# Designing a minibinder against HycB3

The target is HycB3, a subunit of the hydrogen-dependent carbon dioxide reductase of Thermoanaerobacter kivui.

Target sequence: MPNRFVIADPKRCLGCYTCIAACAFVHEEQGLQPFPRLYLTYTSEGIMPIQCRHCEDAPCAEVCPVEAIKKEGNAIIIDEKACIGCKTCLLACSFGAIDFSVQDSLEQSIFKDIKENLMQDQKTQQRIVAVKCDLCNFREEGPACVQFCPTKALKLVDGDEINKMVKNKRTVNVESLLSVYGTK

Starting minibinder: QNPYRYGRFLYLLKKKEGMPDGYAEVYVKFKEEHEKKGGYSLKKLVEFLAEKYPKYREKFEKIYEEFKNQ

All structures and binding changes here are computed predictions, not laboratory measurements.

## The target's loop around L14 and C16

Following L10T, the binder is predicted to bind more weakly than the starting design. L10, in the binder's first helix, grazes the target's C16 and T18. Threonine settles against T18 alone, and the binder's K31 picks up the target's L14. A shorter, more polar side chain may be a poor substitute for leucine beside C16.

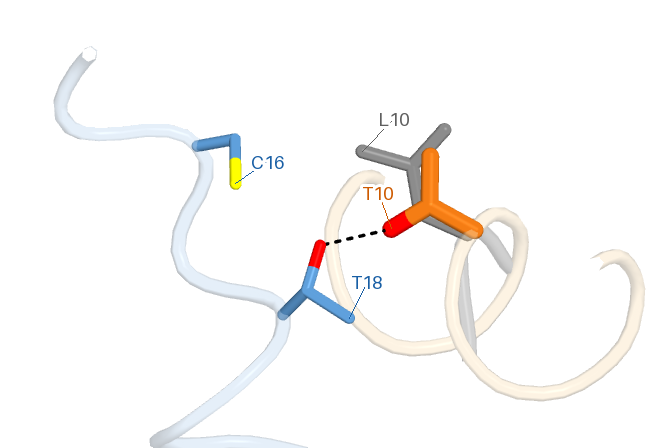
L10T beside the target's C16 and T18, with the old side chain in gray, the new one in orange and target residues in blue. Throughout, dashed lines are the polar contacts of just the one model drawn; the description keeps to bonds found in a majority of the models.

With V28W/K31N, predicted binding gets worse. Both positions lie in the binder's second helix. Tryptophan rests on the target's L14, as valine does, while asparagine loses the lysine's faint contact with the target's G15. Either the added bulk or the shortened reach could be responsible, and the starting design remains the current lead.

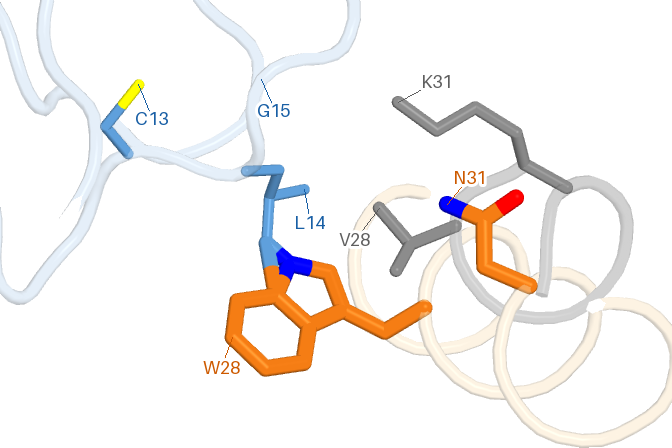
V28W/K31N with the target's C13, L14 and G15.

## Helix 1 and its neighbors on the target

Against the current lead, R8K is predicted to make a better binder. The substitution keeps the positive charge but moves the contact from the target's A21 to F25. Lysine's flexible hydrocarbon stem can lie against an aromatic ring, which plausibly offers more surface than alanine's methyl group. R8K is carried forward.

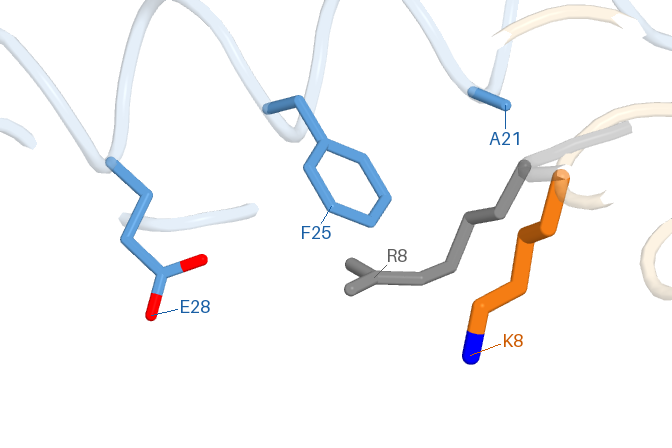
R8K with the target's A21, F25 and E28.

Following Y4Q, modelled binding is weaker. The binder's Y4 covers I20 and A21 on a target helix, whereas glutamine contacts the target's I110 instead. The binder's L12 also loses the target's F25. A broad ring seems better suited to this nonpolar patch than a slim, polar amide.

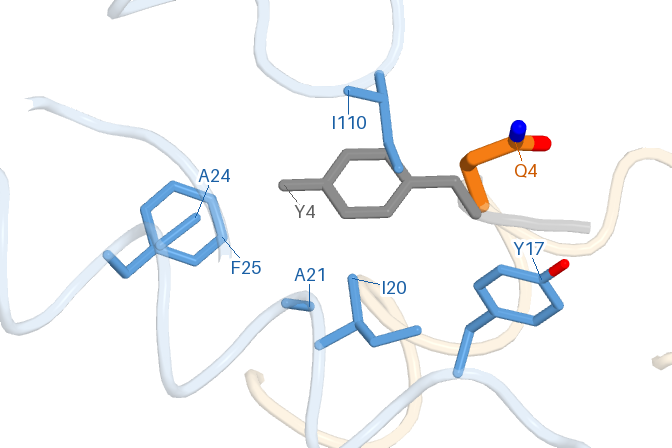
Y4Q with the target's Y17, I20, A21, A24, F25 and I110.

When it comes to G7L, predicted binding drops. The backbone of the binder's G7 hydrogen-bonds to the backbone of the target's C16. Leucine replaces that bond with packing against the target's Y17, T18, A21 and F111, and the whole binder shifts. Its P3 moves from Y17 to F111, and its Y4 leaves I20 and A21 for F25 and E107. Glycine probably permits a close approach that the new packing cannot make up for.

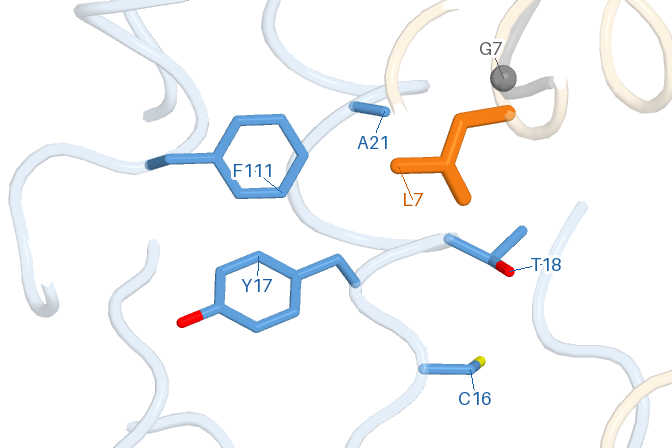
G7L, with the old binder laid onto the new pose, beside the target's C16, Y17, T18, A21 and F111.

Compared with the current lead, L10R is predicted to give a far poorer binder. Here L10 sits against the target's C16. Arginine leaves it, lying along the target's T18 and P150 and hydrogen-bonding to the backbone of F148, while the binder's K15 loses its contact with F148. Tucking a charged group into a largely nonpolar site may cost much more than the hydrogen bond returns.

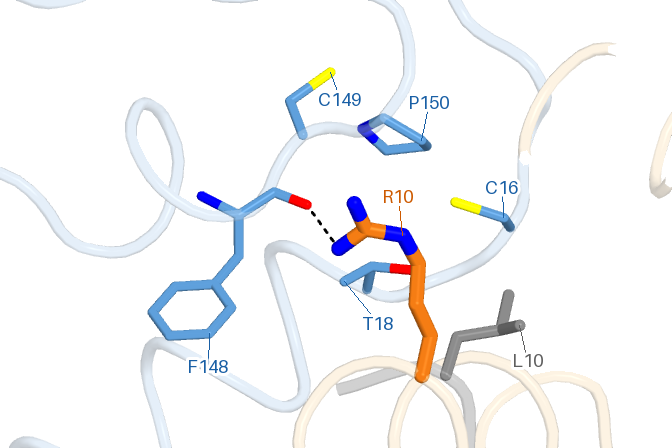
L10R with the target's C16, T18, F148, C149 and P150.

After P3I, the binder is expected to bind more weakly. Both side chains lean on the target's Y17, and the visible loss is farther along the helix, between the binder's L12 and the target's F25. The local contacts do not explain this, though proline's rigid ring may help set the start of the helix.

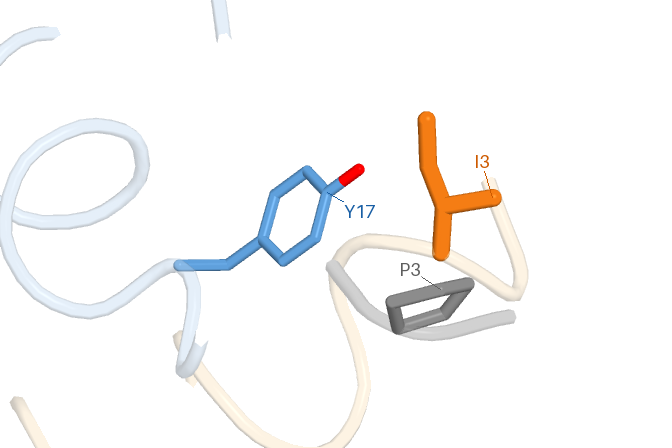
P3I beside the target's Y17.

## The two ends of helix 1

With K15R/D21E, predicted binding improves. The binder's R15 keeps lysine's contact with the target's F148 and adds a salt bridge to the target's E29. Elsewhere, the binder's Y4 gains the target's I110, and its Y11 gains A21. Position 21, in a binder loop, has no lasting target contact as either aspartate or glutamate. The salt bridge is a tempting explanation, but the substitutions are not tested separately. Both join the current lead.

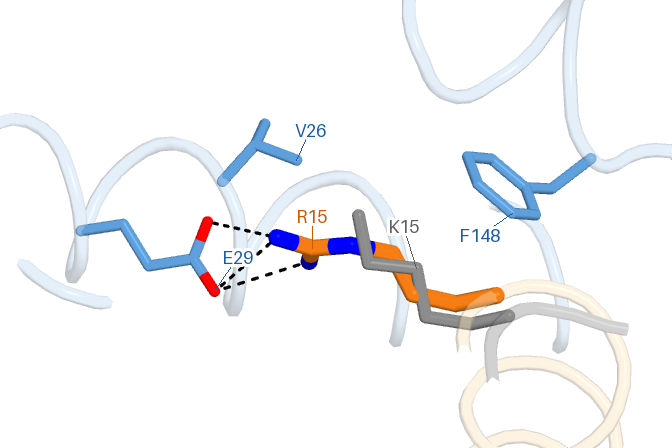
K15R with the target's V26, E29 and F148.

Against this new lead, N2D is predicted to leave a poorer binder. N2, just ahead of helix 1, lies against the target's I110 and hydrogen-bonds to its backbone. Aspartate keeps neither interaction, and the binder's Y4 loses I110 too. Asparagine's amide can donate a hydrogen bond while a charged aspartate cannot, which may be why such a similar shape is not enough.

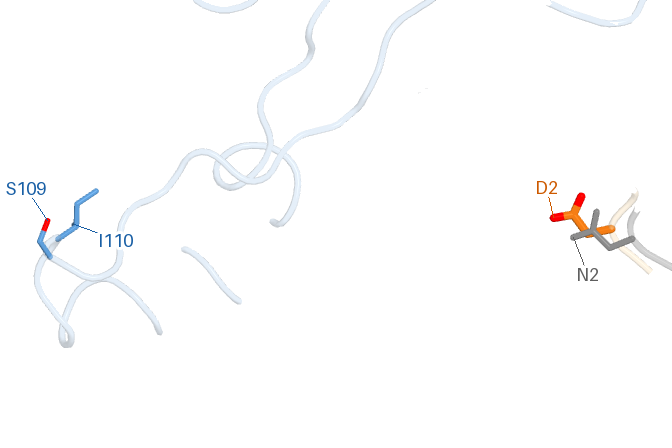
N2D with the target's S109 and I110.

Following K14E/Q70E, the binder is predicted to bind about as strongly as before. The binder's E14 still touches the target's F148 but lacks lysine's hydrogen bond to the backbone of Q147. At the binder's tail, position 70 loses a glancing contact with the target's D113. The recently gained contacts of the binder's Y4 with I110 and Y11 with A21 also go. These interactions appear dispensable, unless the substitutions offset each other. Neither substitution is kept.

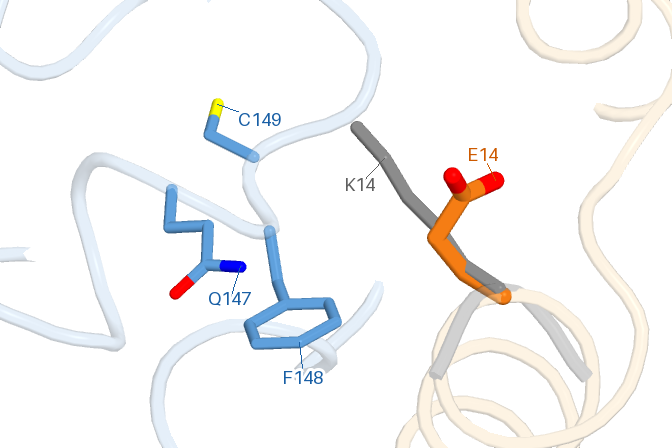
K14E with the target's Q147, F148 and C149.

As for R15S, modelled binding gets worse. Serine still contacts the target's F148, but it is short and uncharged, and the salt bridge to E29 disappears. The binder's Y4 and Y11 again lose I110 and A21. Since the previous trial sheds those same contacts with little effect, the salt bridge is the likelier cause.

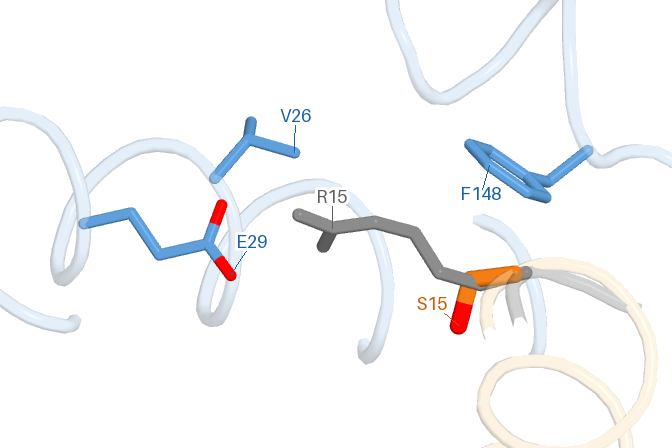
R15S with the target's V26, E29 and F148.

## Both helices and the target's L14, F25 and F148

Relative to the current lead, V28A is predicted to make a better binder. Valine presses against the target's L14, whereas alanine only brushes it, and the binder's Y4 loses the target's I110. The contacts offer no direct explanation. Alanine favors a helix more than valine does, and its small size may let helix 2 settle more comfortably. That would also fit the earlier result with tryptophan, although K31N accompanied it. V28A is carried forward.

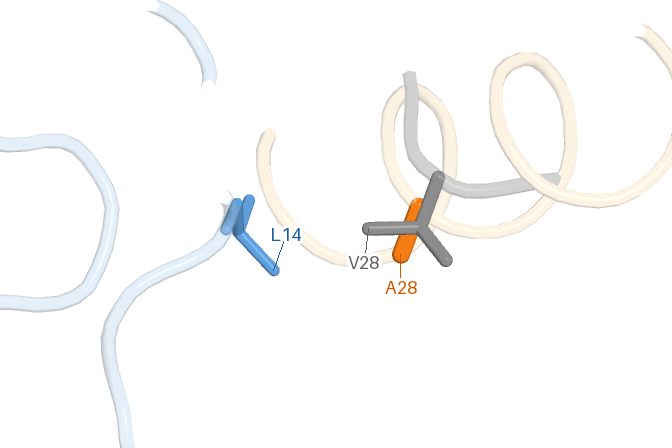
V28A beside the target's L14.

Following G7K/Y11F, predicted binding is far weaker, with no reliable placement of the binder on the target. In the current lead, G7 makes its backbone hydrogen bond to the target's C16, and Y11 lies against the target's A22, F25 and F148. Lysine adds bulk and charge where leucine already shifted the binder, so it is a reasonable suspect. The loss of tyrosine's hydroxyl could also contribute, and this trial cannot separate the two.

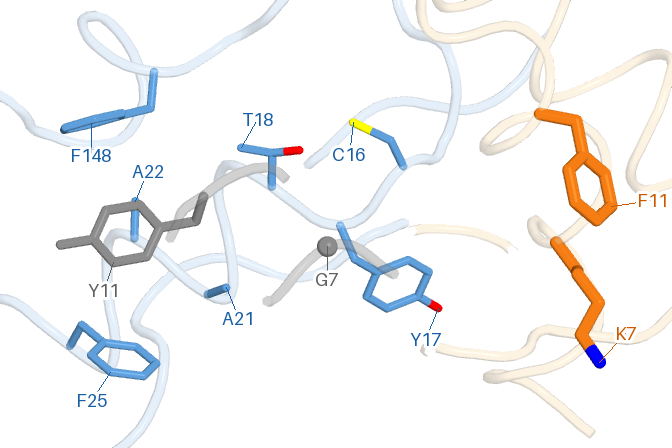
G7K/Y11F laid onto the earlier design's pose, with the target's C16, Y17, T18, A21, A22, F25 and F148.

With R15F, computed binding declines. Phenylalanine keeps the contact with the target's F148 but cannot form a salt bridge with E29, and the binder's A28 sits more firmly on the target's L14. A small polar residue and a large aromatic one both fall short at position 15, suggesting that arginine's charge and reach matter more than simply touching F148.

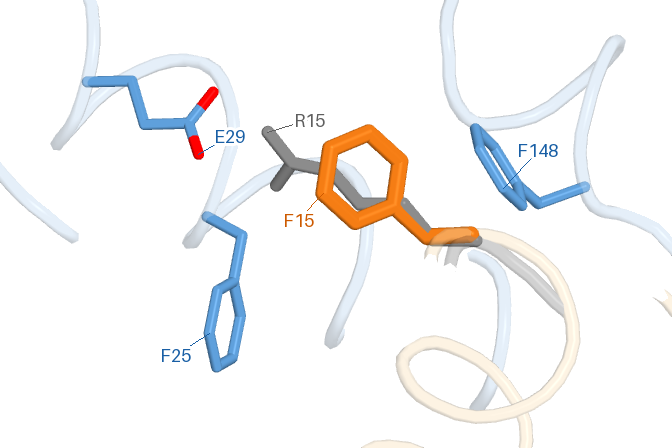
R15F with the target's F25, E29 and F148.

## The target's loops around C16 and P150

Set against the current lead, A24L is predicted to give a far poorer binder. A24, in helix 2, rests on the target's P150. Leucine keeps that contact and extends to the target's L14 and T151, while the binder's K14 loses its hydrogen bond to the backbone of Q147. That bond seemed dispensable earlier, so crowding is the more plausible problem: leucine may wedge the helix away from these loops.

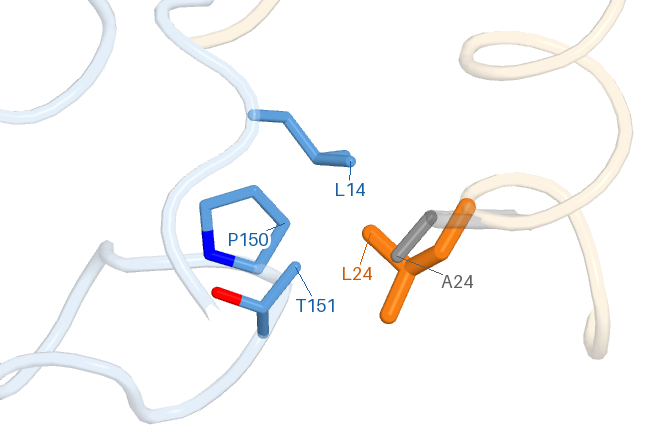
A24L with the target's L14, P150 and T151.

After L10I, the binder is expected to bind more weakly. Isoleucine trades the target's C16 for T18. The binder's A28 gains packing against the target's L14, but its K31 loses a hydrogen bond to that residue's backbone. Isoleucine matches leucine in size and is just as nonpolar, so shape appears to matter. Like threonine and arginine, it fails to keep the contact with C16.

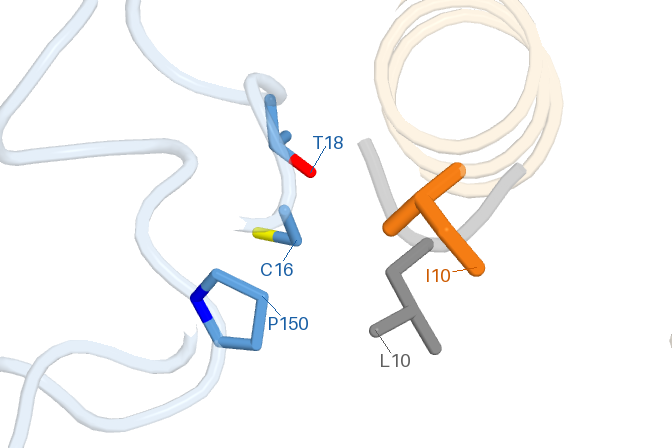
L10I with the target's C16, T18 and P150.

Turning to Y27D, predicted binding gets far worse, and the model finds no convincing arrangement for the complex. The binder's Y27 normally lies against the target's C16. Aspartate removes a large ring and brings a negative charge to a nonpolar contact, and either change could undermine it.

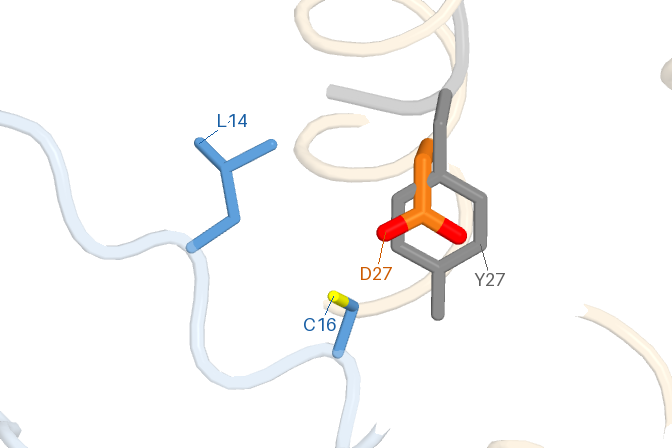
Y27D with the target's L14 and C16.

Against the current lead, Y27I is predicted to leave a poorer binder. Isoleucine contacts the target's L14 instead of C16. The binder's L10 and A24 gain the target's T18 and T151, respectively, while its K31 loses the backbone hydrogen bond to L14. The milder setback compared with aspartate suggests that nonpolar character helps, but that tyrosine's ring is better at reaching C16.

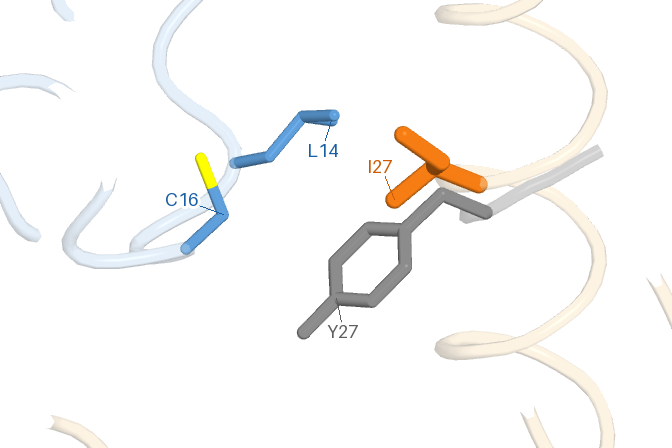
Y27I with the target's L14 and C16.

## What HycB3 wants from a binder

The best design overall carries R8K/K15R/D21E/V28A. It is predicted to bind far better than the starting design, and its interface is modelled with confidence.

Final sequence: QNPYRYGKFLYLLKRKEGMPEGYAEVYAKFKEEHEKKGGYSLKKLVEFLAEKYPKYREKFEKIYEEFKNQ

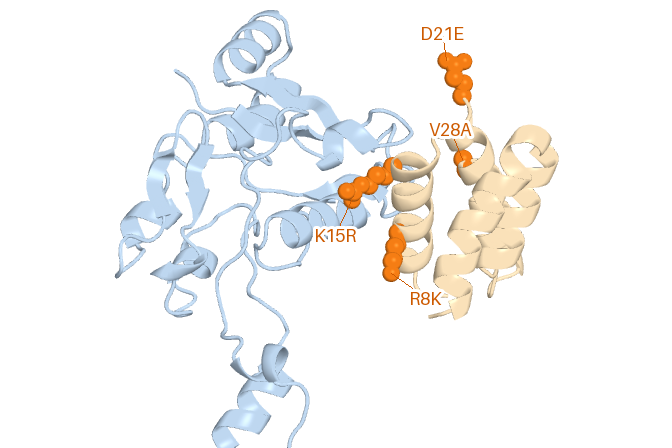
The final complex, with the target in pale blue, the binder in pale orange and the side chains that differ from the start as orange spheres.

Along helix 1, the predictions favor proline at position 3 against the target's Y17, tyrosine at 4 over I20 and A21, and lysine at 8 against F25. Arginine at 15 suits the target's F148 and E29, where it can both pack and pair charges. The binder's Y11 and L12 also cover F25, though neither is tested alone, and its N2 is preferred to aspartate.

Around the target's C16, the predictions favor a precise fit: glycine at binder position 7 for the backbone hydrogen bond, leucine at 10 and tyrosine at 27. On helix 2, they favor alanine at 24 and 28, facing the target's P150 and L14. The binder's Y23 also rests on P150 and its K31 bonds to L14's backbone, but their individual contributions are unknown.

The predictions argue against added bulk at binder positions 7 and 24, arginine at 10, aspartate at 27, and giving up the salt bridge at 15. Extra contacts alone are a poor guide, since the modelled binding is best with small residues where the helices come close to the target and well-matched larger ones around them.